# Editing a Nanobody Against a Ferritin-Like Protein

The target is a Ferritin/DPS domain-containing protein from Piscirickettsiaceae.

Target sequence, numbered from its first residue: MSVINQLKTIQADAHAYYLQLHQIHWLVQGTRFKAMHEMTEGYYERMSELYDDAAERLLQKGALPLLNLDELKAASTLPALTETRFDEKAVLAYVESMLAHWIKAFKALAEAAEAEDDRVTTAIADEQMEVLEKDDWMLKATKGEAVYK

Starting nanobody, numbered the same way: QVQLVESGGGLVQPGGSLRLSCAASGFTLSDYGAGWFRQDPGKEREFVAALGGTDGSTAYADSVKGRFTISRDNAKNTLYLQMNNPKPEDTAVYYCARTFQGEVTRSLNLYPYWGQGTQVTVSS

Computed backbone of the complex, before any changes:
């Protein structure tokens, strides 16, 4: 898949995650509410930035980004999030799934960008993977999972 | 509302067969990874099989590989576990579960939604 097409998918999925993280942010319940509320806020702010960054990189490469809700929905790979209540376990599982999704997406973007000799997009993807690997470690530590062998 | 309801459990003879069903409602099953887990009393849940929603890939625990088959009927929004040649050690409560993502996973922690379970007893 081309760099252009992958950037469009990234733009659409960032938009979809932004909306879904708000849904979770509003509807999480339990003794860890404040922590989960703040965690999802931090992540939807990052999704807002990624949504814009992907669109602007498309423009820098001479391509039109996705411009409306119909195009964004059609390009997104995310299933609908239909739940109206979330506990801490569900929030942590969702975030872990999102981090895995992005690590895979940016690894694929880096590979395509290298093949196209697109050094700027490669650098963008590598920067995202660095942040995501740190997030993954922090999340595992939050869950009490082993973070070393 | 996300709901998973298992059925089809019961008593089965060694070497026979049994098919478990998991009726899903409130979501489209083929969009997500889904799986079967089992649990003996007093033990942690153990991975049995998983099916990917997006790519249709499968994973099986070594103990059931070649004997159990996971499948899905999209028209019925139902996940299945075909249990061929069951052994006494397959006796357990069987649970179906769903992830937030479309890929297979063996990791219990990635399954936020579970059914109530159905008992399978393989006579010794």
């Amino acid at each position: 898949m081309s760099v252009i097409n992958q950037l469009k998918t990234i733009q659409a999925d960032a938009h979809a995650y932004y909306l879904q993280l708000h849904q979770i942010h509003w509807l999480v319940q339990g003794t860890r509410f404040k922590a989960m509320h703040e965690m999802t806020e931090g992540y939807y702010e990052r999704m807002s930035e990624l949504y814009d960054d992907a669109a602007e990189r498309l423009l820098q490469k001479g391509a039109l980004p996705l411009l409306n809700l119909d195009e964004l929905k059609a390009a997104s790979t995310l299933p609908a999030l239909t739940e109206t209540r979330f506990d801490e376990k569900a929030v942590l599982a969702y975030v872990e799934s999102m981090l895995a999704h992005w690590i895979k997406a940016f690894k694929a973007l880096a590979e395509a960008a290298e093949a196209e000799d697109d050094r700027v997009t490669t650098a963008i993807a590598d920067e995202q993977m660095e942040v995501l690997e740190k997030d993954d470690w922090m999340l595992k530590a939050t869950k009490g999972e082993a973070v070393y062998k | 509302q996300v709901q998973l309801v298992e059925s089809g459990g019961g008593l089965v003879q060694p070497g026979g067969s049994l098919r478990l069903s998991c009726a899903a409602s409130g979501f489209t099953l083929s969009d997500y990874g889904a799986g079967w887990f089992r649990q003996d009393p007093g033990k942690e849940r153990e991975f049995v099989a998983a099916l990917g929603g997006t790519d249709g890939s499968t994973a099986y625990a070594d103990s059931v590989k070649g004997r159990f088959t996971i499948s899905r009927d999209n028209a019925k929004n139902t996940l299945y576990l075909q249990m061929n040649n069951p052994k006494p050690e397959d006796t357990a409560v069987y649970y179906c579960a769903r992830t937030f993502q479309g890929e297979v996973t063996r990791s219990l922690n990635l399954y936020p939604y579970w059914g109530q379970g159905t008992q399978v007893t393989v006579s010794s």

Every structure and every outcome below is a prediction model's view of the interface, not a laboratory measurement.

## Y32→F

What happens when a tyrosine gives up only its hydroxyl group? Y32 sits in CDR1 of the binder, where it packs against the target's P79 and hydrogen-bonds to the backbone of A80. The edit to phenylalanine keeps the ring and removes the polar tip.

The modelled interaction gets much stronger, and F32 becomes part of the reference. The hydrogen bond to A80 is gone, but the ring now packs on both P79 and L81 of the target. A likely reason is that a fully nonpolar ring suits these two nonpolar neighbors better.

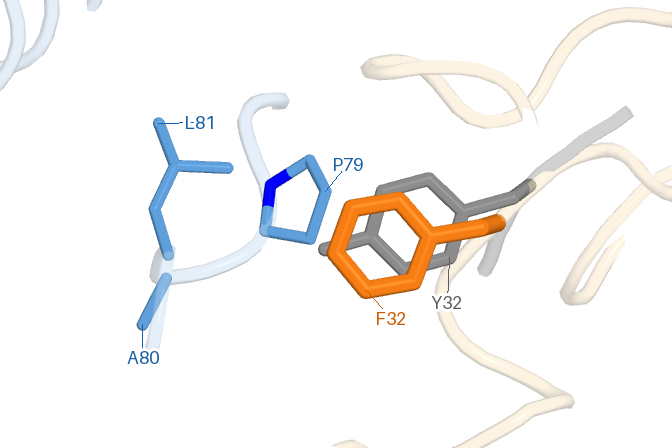
Close-up of Y32→F with the target's P79, A80 and L81; the old side chain is gray, the new one orange and the target's residues blue. Throughout, dashed lines are the polar contacts of just the one model drawn; the text goes by what most predictions agree on, which may be fewer bonds.

## G26→Y with N109→S

Can one edit in CDR1 and one in CDR3 work together? G26 uses its own backbone to hydrogen-bond to the target's T82. N109, in CDR3, hydrogen-bonds to the target's E145. The round turns G26 into tyrosine and N109 into the smaller serine.

Predicted binding is improved, so both edits are carried forward. Y26 keeps the backbone hydrogen bond to T82, with no new contact seen for its side chain. S109 hydrogen-bonds to the target's E96 instead of E145, and nearby L110 of the binder now also packs on S97. The shift at 109 may help, but the two edits arrive together and the gain can't be assigned to either.

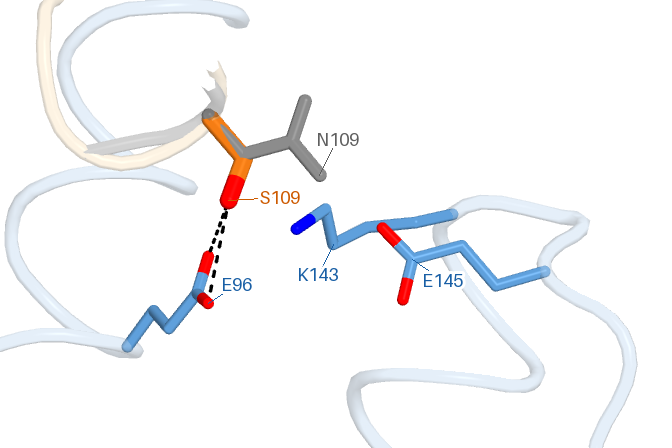
Close-up of N109→S with the target's E96, K143 and E145.

## Y26→H with F32→G

How much does CDR1 depend on its side chains? In the reference, Y26 holds T82 of the target through its backbone, and F32 packs on P79 and L81. This round changes Y26 to histidine and F32 to glycine, which has no side chain beyond a hydrogen.

The pair is predicted to be strongly deleterious, and the reference stays as it was. H26 only grazes T82 and E83, and G32 has no lasting contact with the target. Binder residues F27 and T28 pick up new contacts, yet Y113 loses its hydrogen bond to E83. Losing the ring at 32 probably leaves P79 and L81 poorly covered, though the histidine may share the blame.

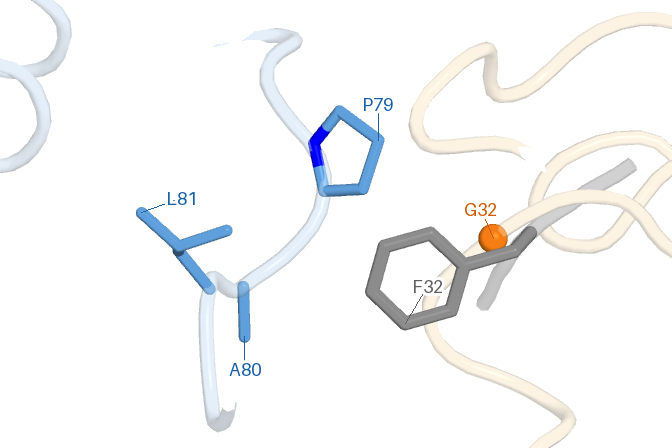
Close-up of F32→G with the target's P79, A80 and L81.

## E103→A with Y113→N

Do two polar contacts in CDR3 matter? E103 forms a salt bridge with the target's K104. Y113 both packs on E83 and hydrogen-bonds to it. The edits put alanine at 103 and asparagine at 113.

Together they are computed to be highly unfavorable, and neither is kept. A103 makes no stable contact, as expected for a short, uncharged side chain facing a lysine. N113 has only a marginal contact with E83, and the binder's F100 stops packing on F86. Which loss costs more can't be told from this round.

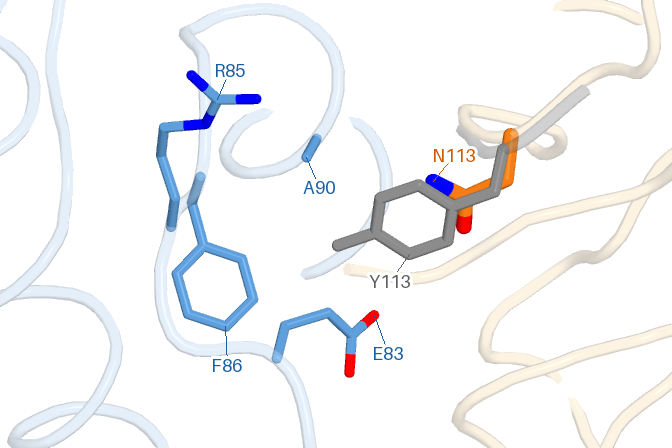
Close-up of Y113→N with the target's E83, R85, F86 and A90.

## D31→N with F100→L

Will a flexible nonpolar side chain do the work of an aromatic one? F100, in CDR3, packs on five target residues: L81, F86, A90, A93 and Y94. D31, in CDR1, packs on P79. Here F100 becomes leucine and D31 becomes asparagine, similar in size but without the charge.

Predicted binding is reduced, and the reference is unchanged. N31 still packs on P79, while L100 keeps only A90 and Y94. The smaller side chain, lacking a ring, probably fills this nonpolar patch less well, although the change at 31 can't be ruled out as a contributor.

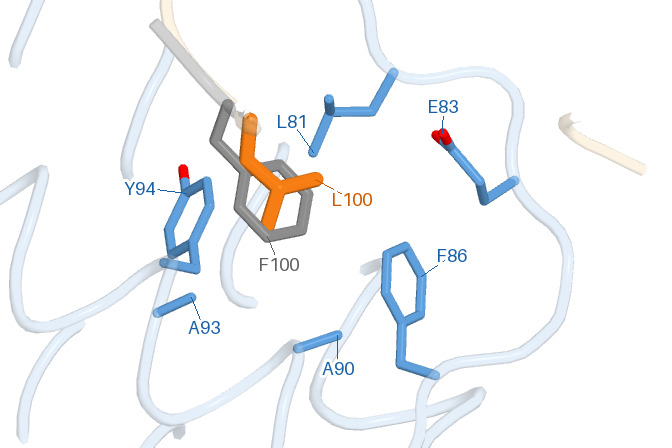
Close-up of F100→L with the target's L81, E83, F86, A90, A93 and Y94.

## D31→L with F100→I

What if both of those positions become branched and nonpolar? The starting contacts are the same: D31 packs on the target's P79, and F100 covers L81, F86, A90, A93 and Y94. The round places leucine at 31 and isoleucine at 100.

The modelled interaction gets much weaker, so the reference still holds D31 and F100. The model can't settle on a reliable position for either new side chain, so there are no new contacts to interpret. Isoleucine is nonpolar like phenylalanine but smaller and not aromatic, which may be part of the trouble.

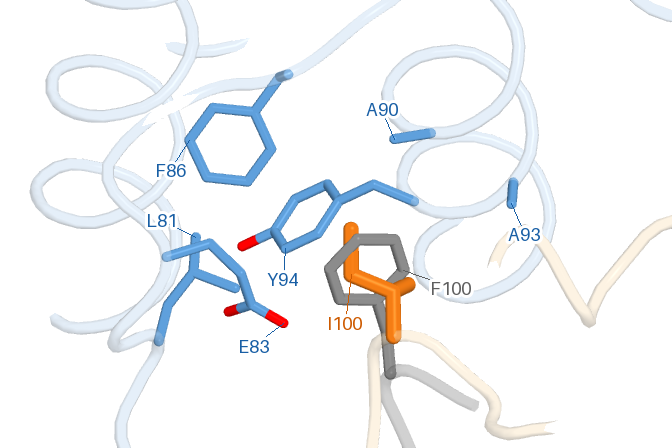
Close-up of F100→I with the target's L81, E83, F86, A90, A93 and Y94.

## G33→A with G102→R

Can positions that touch nothing be put to use? Neither G33 in CDR1 nor G102 in CDR3 has a lasting contact with the target. The edits are small at 33, where alanine adds one methyl group, and large at 102, where arginine adds a long, charged side chain.

The pair is predicted to be beneficial, and both edits join the reference. A33 still touches nothing on the target. R102 hydrogen-bonds to the backbone of T77 and packs on P79, and the binder's P112 gains a backbone hydrogen bond to K89. The arginine's new contacts are the likelier source of the gain, but the edits are not separated.

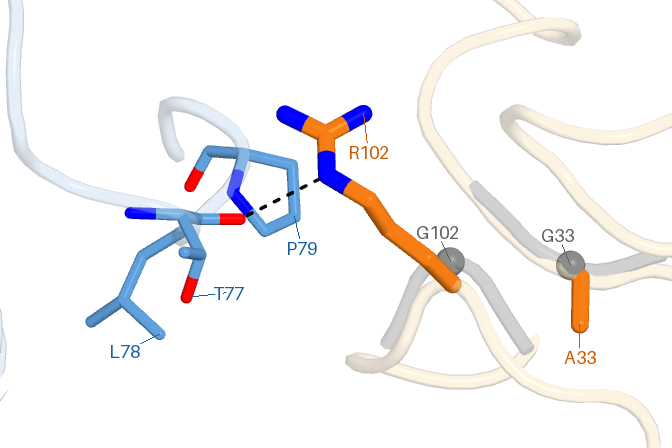
Close-up of G102→R and G33→A with the target's T77, L78 and P79.

## D31→Y

Would a large aromatic ring at position 31 grip the target's P79 better than aspartate does? In the reference, D31 packs on that proline. This round changes it to tyrosine and nothing else.

The edit is predicted to be deleterious, and D31 stays. Y31 has only a slight contact with P79, and Q1, at the start of the binder, loses its hydrogen bonds to the backbone of T84 and R85. The larger side chain may simply fit less well here; added size brings no added contact.

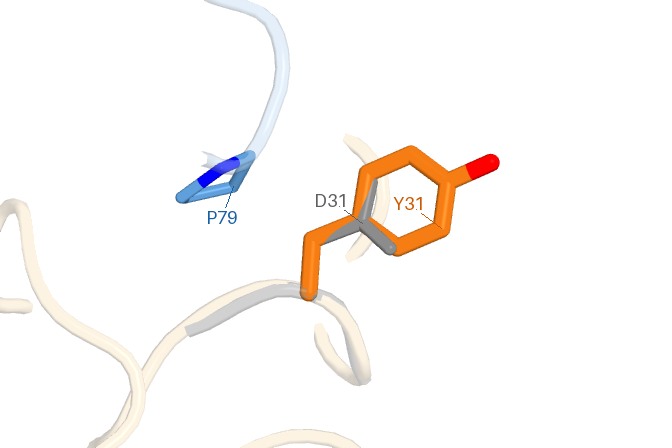
Close-up of D31→Y with the target's P79.

## D31→G with F100→N

What does a polar side chain do in the middle of the nonpolar patch? F100 packs on the target's L81, F86, A90, A93 and Y94, while D31 packs on P79. The edits are asparagine at 100 and glycine at 31.

Predicted binding is greatly reduced, and the reference is kept. N100 retains only Y94, and G31 has little left to offer P79. Y26 and Q1 also lose their hydrogen bonds to the target, despite a few new contacts from F27, F32 and Y113. A small polar group is a likely mismatch for the nonpolar residues around position 100, though the glycine may add to the damage.

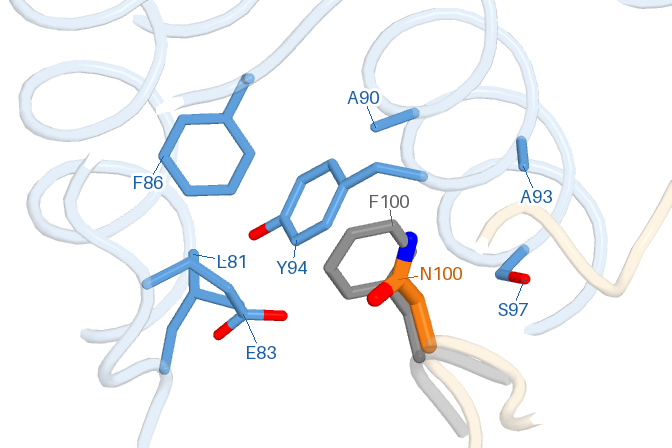
Close-up of F100→N with the target's L81, E83, F86, A90, A93, Y94 and S97.

## S109→N

Is serine really preferred at 109, or would the original asparagine now serve as well? In the reference, S109 hydrogen-bonds to the target's E96. This round restores asparagine there, leaving the other accepted edits in place.

The modelled interaction gets weaker, and S109 is retained. N109 hydrogen-bonds to E145 instead of E96. One hydrogen bond replaces another, so the contacts alone don't explain the drop.

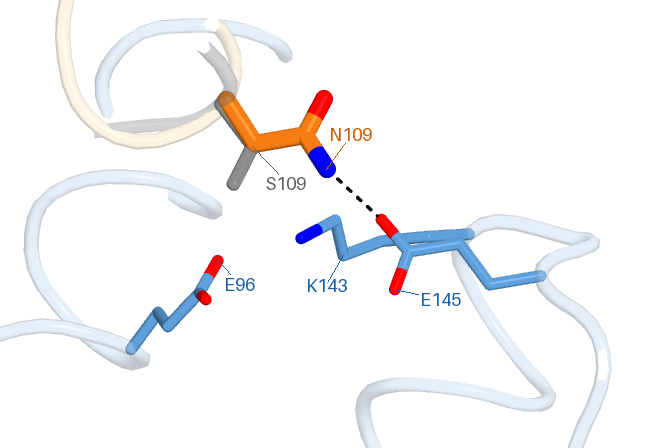
Close-up of S109→N with the target's E96, K143 and E145.

## Q101→L with L110→I

How does the edge of CDR3 respond to more nonpolar character? Q101 hydrogen-bonds to the target's S97, and L110 packs on E96 and S97. The edits are leucine at 101 and isoleucine at 110, the second keeping size and polarity nearly constant.

The combination is computed to be unfavorable, and the reference does not change. L101 packs on S97 but can't hydrogen-bond to it, a plausible cost of the edit. I110 keeps both of the old contacts. Elsewhere the binder loses Q1's hydrogen bond to the backbone of T84 and P112's to K89, so the blame remains shared.

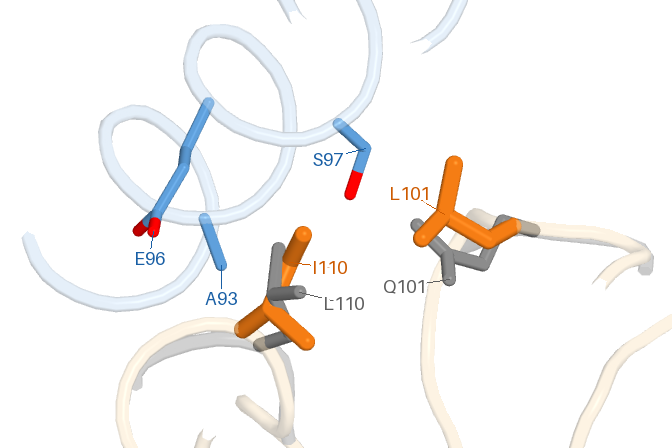
Close-up of L110→I and Q101→L with the target's A93, E96 and S97.

## F100→L

Leucine has appeared at position 100 before, alongside a change at 31. What does it do alone? F100 still packs on the target's L81, F86, A90, A93 and Y94 in the reference.

On its own, the edit is predicted to be severely deleterious, and F100 remains. L100 has no dependable modelled position, so its contacts can't be read. This isolates the effect of the substitution: with everything else constant, a smaller side chain without a ring is apparently a poor replacement.

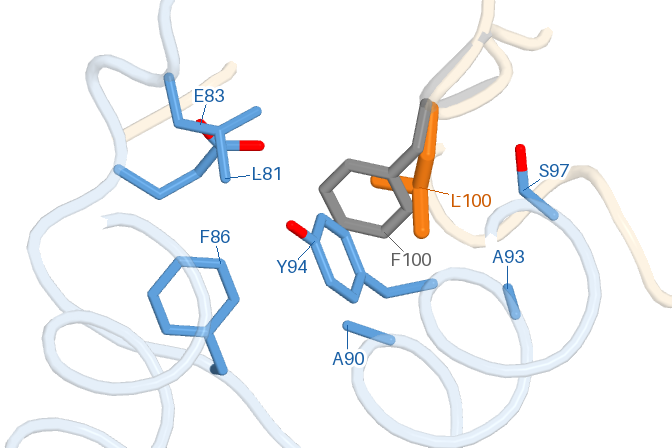
Close-up of F100→L, the variant laid onto the earlier design's pose, with the target's L81, E83, F86, A90, A93, Y94 and S97.

## Y26→T with S109→D

Could a negative charge at 109 make use of the target's K143? S109 hydrogen-bonds to E96 in the reference, and Y26 makes a backbone hydrogen bond to T82. The round tries aspartate at 109 and threonine at 26.

Predicted binding is essentially unchanged, so the reference is not replaced. T26 keeps the backbone hydrogen bond. D109 gains a salt bridge with K143, but it also lies near E96 and E145, which carry the same charge as it does. Attraction and repulsion may roughly cancel, though the edit at 26 could also play a part.

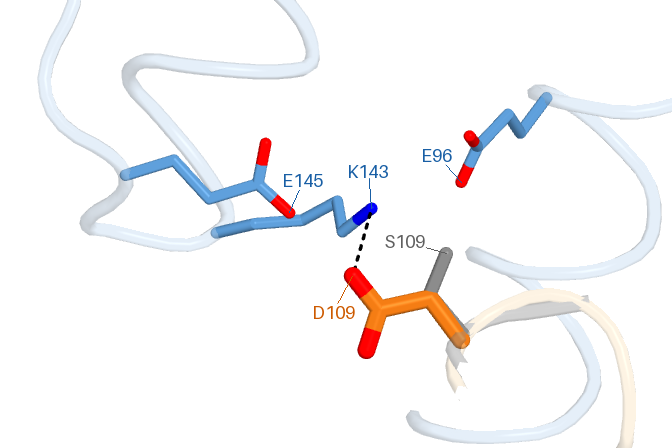
Close-up of S109→D with the target's E96, K143 and E145.

## Y26→H with Y113→Q

Can glutamine stand in for tyrosine at 113? Y113 packs on the target's E83 and hydrogen-bonds to it, while Y26 binds T82 through its backbone. The edits are glutamine at 113 and histidine at 26.

The pair is predicted to be unfavorable, and both tyrosines stay. H26 keeps the backbone hydrogen bond to T82 this time, but Q113 has no lasting contact with the target. F100 now packs on E83, which does not make up for the change. The lost contacts at 113 are a reasonable suspect, without being proven the sole cause.

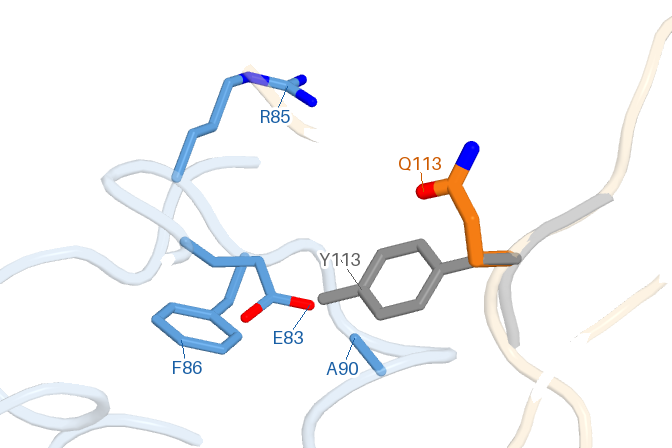
Close-up of Y113→Q with the target's E83, R85, F86 and A90.

## S107→A with S109→N

Does a serine at the fringe of the interface count for anything? S107 has only a faint contact with the target's E96, and S109 hydrogen-bonds to that same glutamate. The round sets alanine at 107 and asparagine at 109.

The modelled interaction becomes much weaker, and both serines are kept. A107 touches nothing, while N109 hydrogen-bonds to E96 and packs on K143. Those local contacts look sound, so they don't account for the size of the drop. Asparagine alone at 109 costs less, which suggests that the alanine adds harm, but it is not tested by itself.

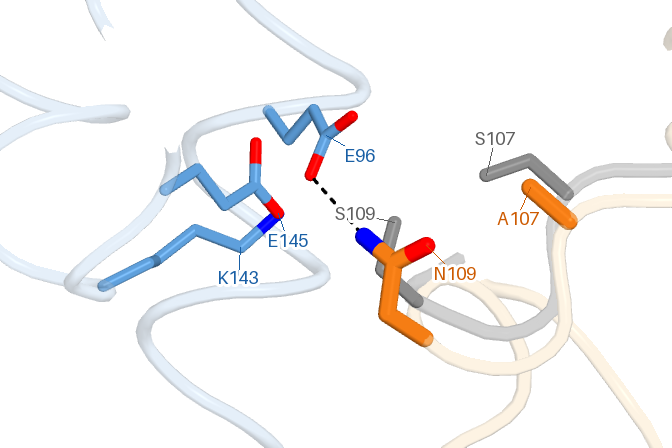
Close-up of S109→N and S107→A with the target's E96, K143 and E145.

## F32→V

Is any nonpolar side chain good enough at position 32, or does the ring matter? F32 packs on the target's P79 and L81. Valine is nonpolar too, but smaller and not aromatic, and it is the only edit here.

Predicted binding is reduced, and F32 stays in the reference. V32 still packs on P79 but no longer on L81, and Q1 loses its hydrogen bonds to the backbone of T84 and R85. The smaller side chain probably can't cover both target residues.

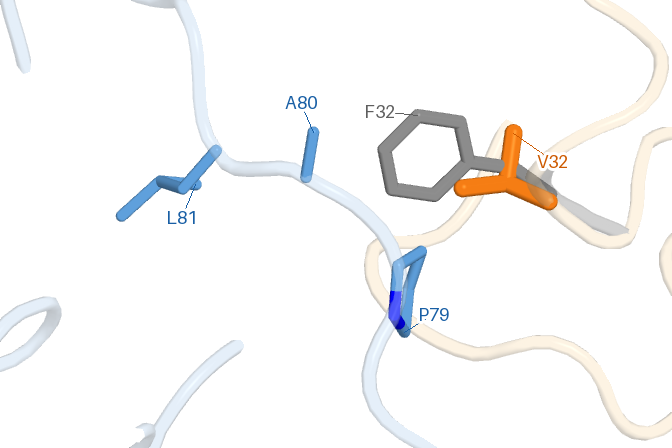
Close-up of F32→V with the target's P79, A80 and L81.

## Y26→P with F100→L

What happens when proline, which lacks the usual backbone N–H, enters CDR1 while leucine returns to 100? Y26 makes its backbone hydrogen bond to the target's T82, and F100 packs on L81, F86, A90, A93 and Y94.

The pair is computed to be very unfavorable, and neither edit is adopted. The model places neither new residue dependably. Since leucine at 100 is already strongly deleterious in the predictions by itself, this round says little about proline.

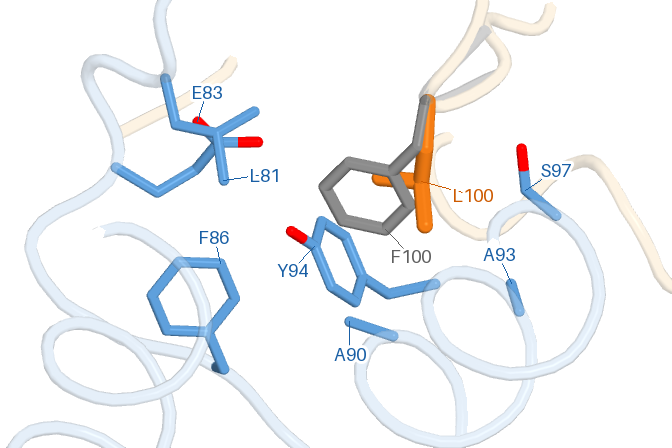
Close-up of F100→L, the variant laid onto the earlier design's pose, with the target's L81, E83, F86, A90, A93, Y94 and S97.

## R98→L

How much rests on a single charge pair? R98, in CDR3, forms a salt bridge with the target's E83. Leucine is nonpolar and has no charge to offer, and this is the round's only edit.

The modelled interaction is drastically weakened, so R98 stays. L98 has no trustworthy position in the model. The likely reason is the lost salt bridge, since an uncharged side chain can't pair with E83.

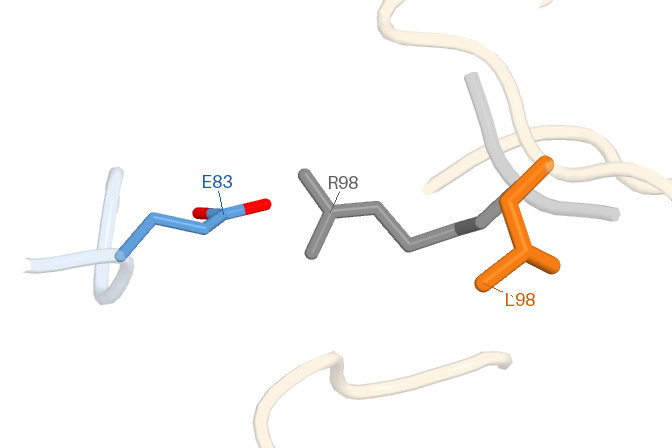
Close-up of R98→L with the target's E83.

## The resulting design

The best design overall is the reference set by G33→A with G102→R. It differs from the start by G26→Y, Y32→F, G33→A, G102→R and N109→S, and its predicted binding is far better than that of the starting nanobody.

Final nanobody sequence: QVQLVESGGGLVQPGGSLRLSCAASYFTLSDFAAGWFRQDPGKEREFVAALGGTDGSTAYADSVKGRFTISRDNAKNTLYLQMNNPKPEDTAVYYCARTFQREVTRSLSLYPYWGQGTQVTVSS

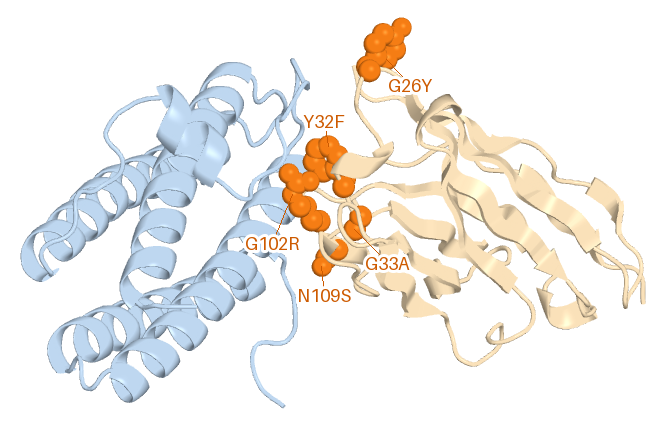
The whole final complex, with the target pale blue, the binder pale orange and the side chains that differ from the start shown as orange spheres.

## What this target wants from a binder

The predictions favor a large aromatic side chain at the center of CDR3. F100 covers a nonpolar patch made of the target's L81, F86, A90, A93 and Y94. Every round that replaces it scores worse in the predictions, and leucine alone is enough to cause a large loss. Small polar or branched side chains there are best avoided.

Position 32 favors phenylalanine, which covers P79 and L81: tyrosine and valine are each predicted to be weaker in direct comparisons. Glycine also fares badly, though alongside another edit.

The target's E83 favors a positive charge at 98, where losing arginine is very costly. Tyrosine at 113 also appears useful against E83, but its replacements always come with other edits.

Arginine at 102 is a promising way to reach T77 and P79, with the reservation that it arrives together with G33→A. Aspartate at 31 is favored over tyrosine; the other replacements there are clouded by changes at 100.

Near E96, K143 and E145, serine at 109 is favored over asparagine. Aspartate there looks neutral overall, in company with a change at 26, so a negative charge should be weighed against the two nearby glutamates. Position 26 contacts T82 through its backbone, and its best side chain remains unsettled.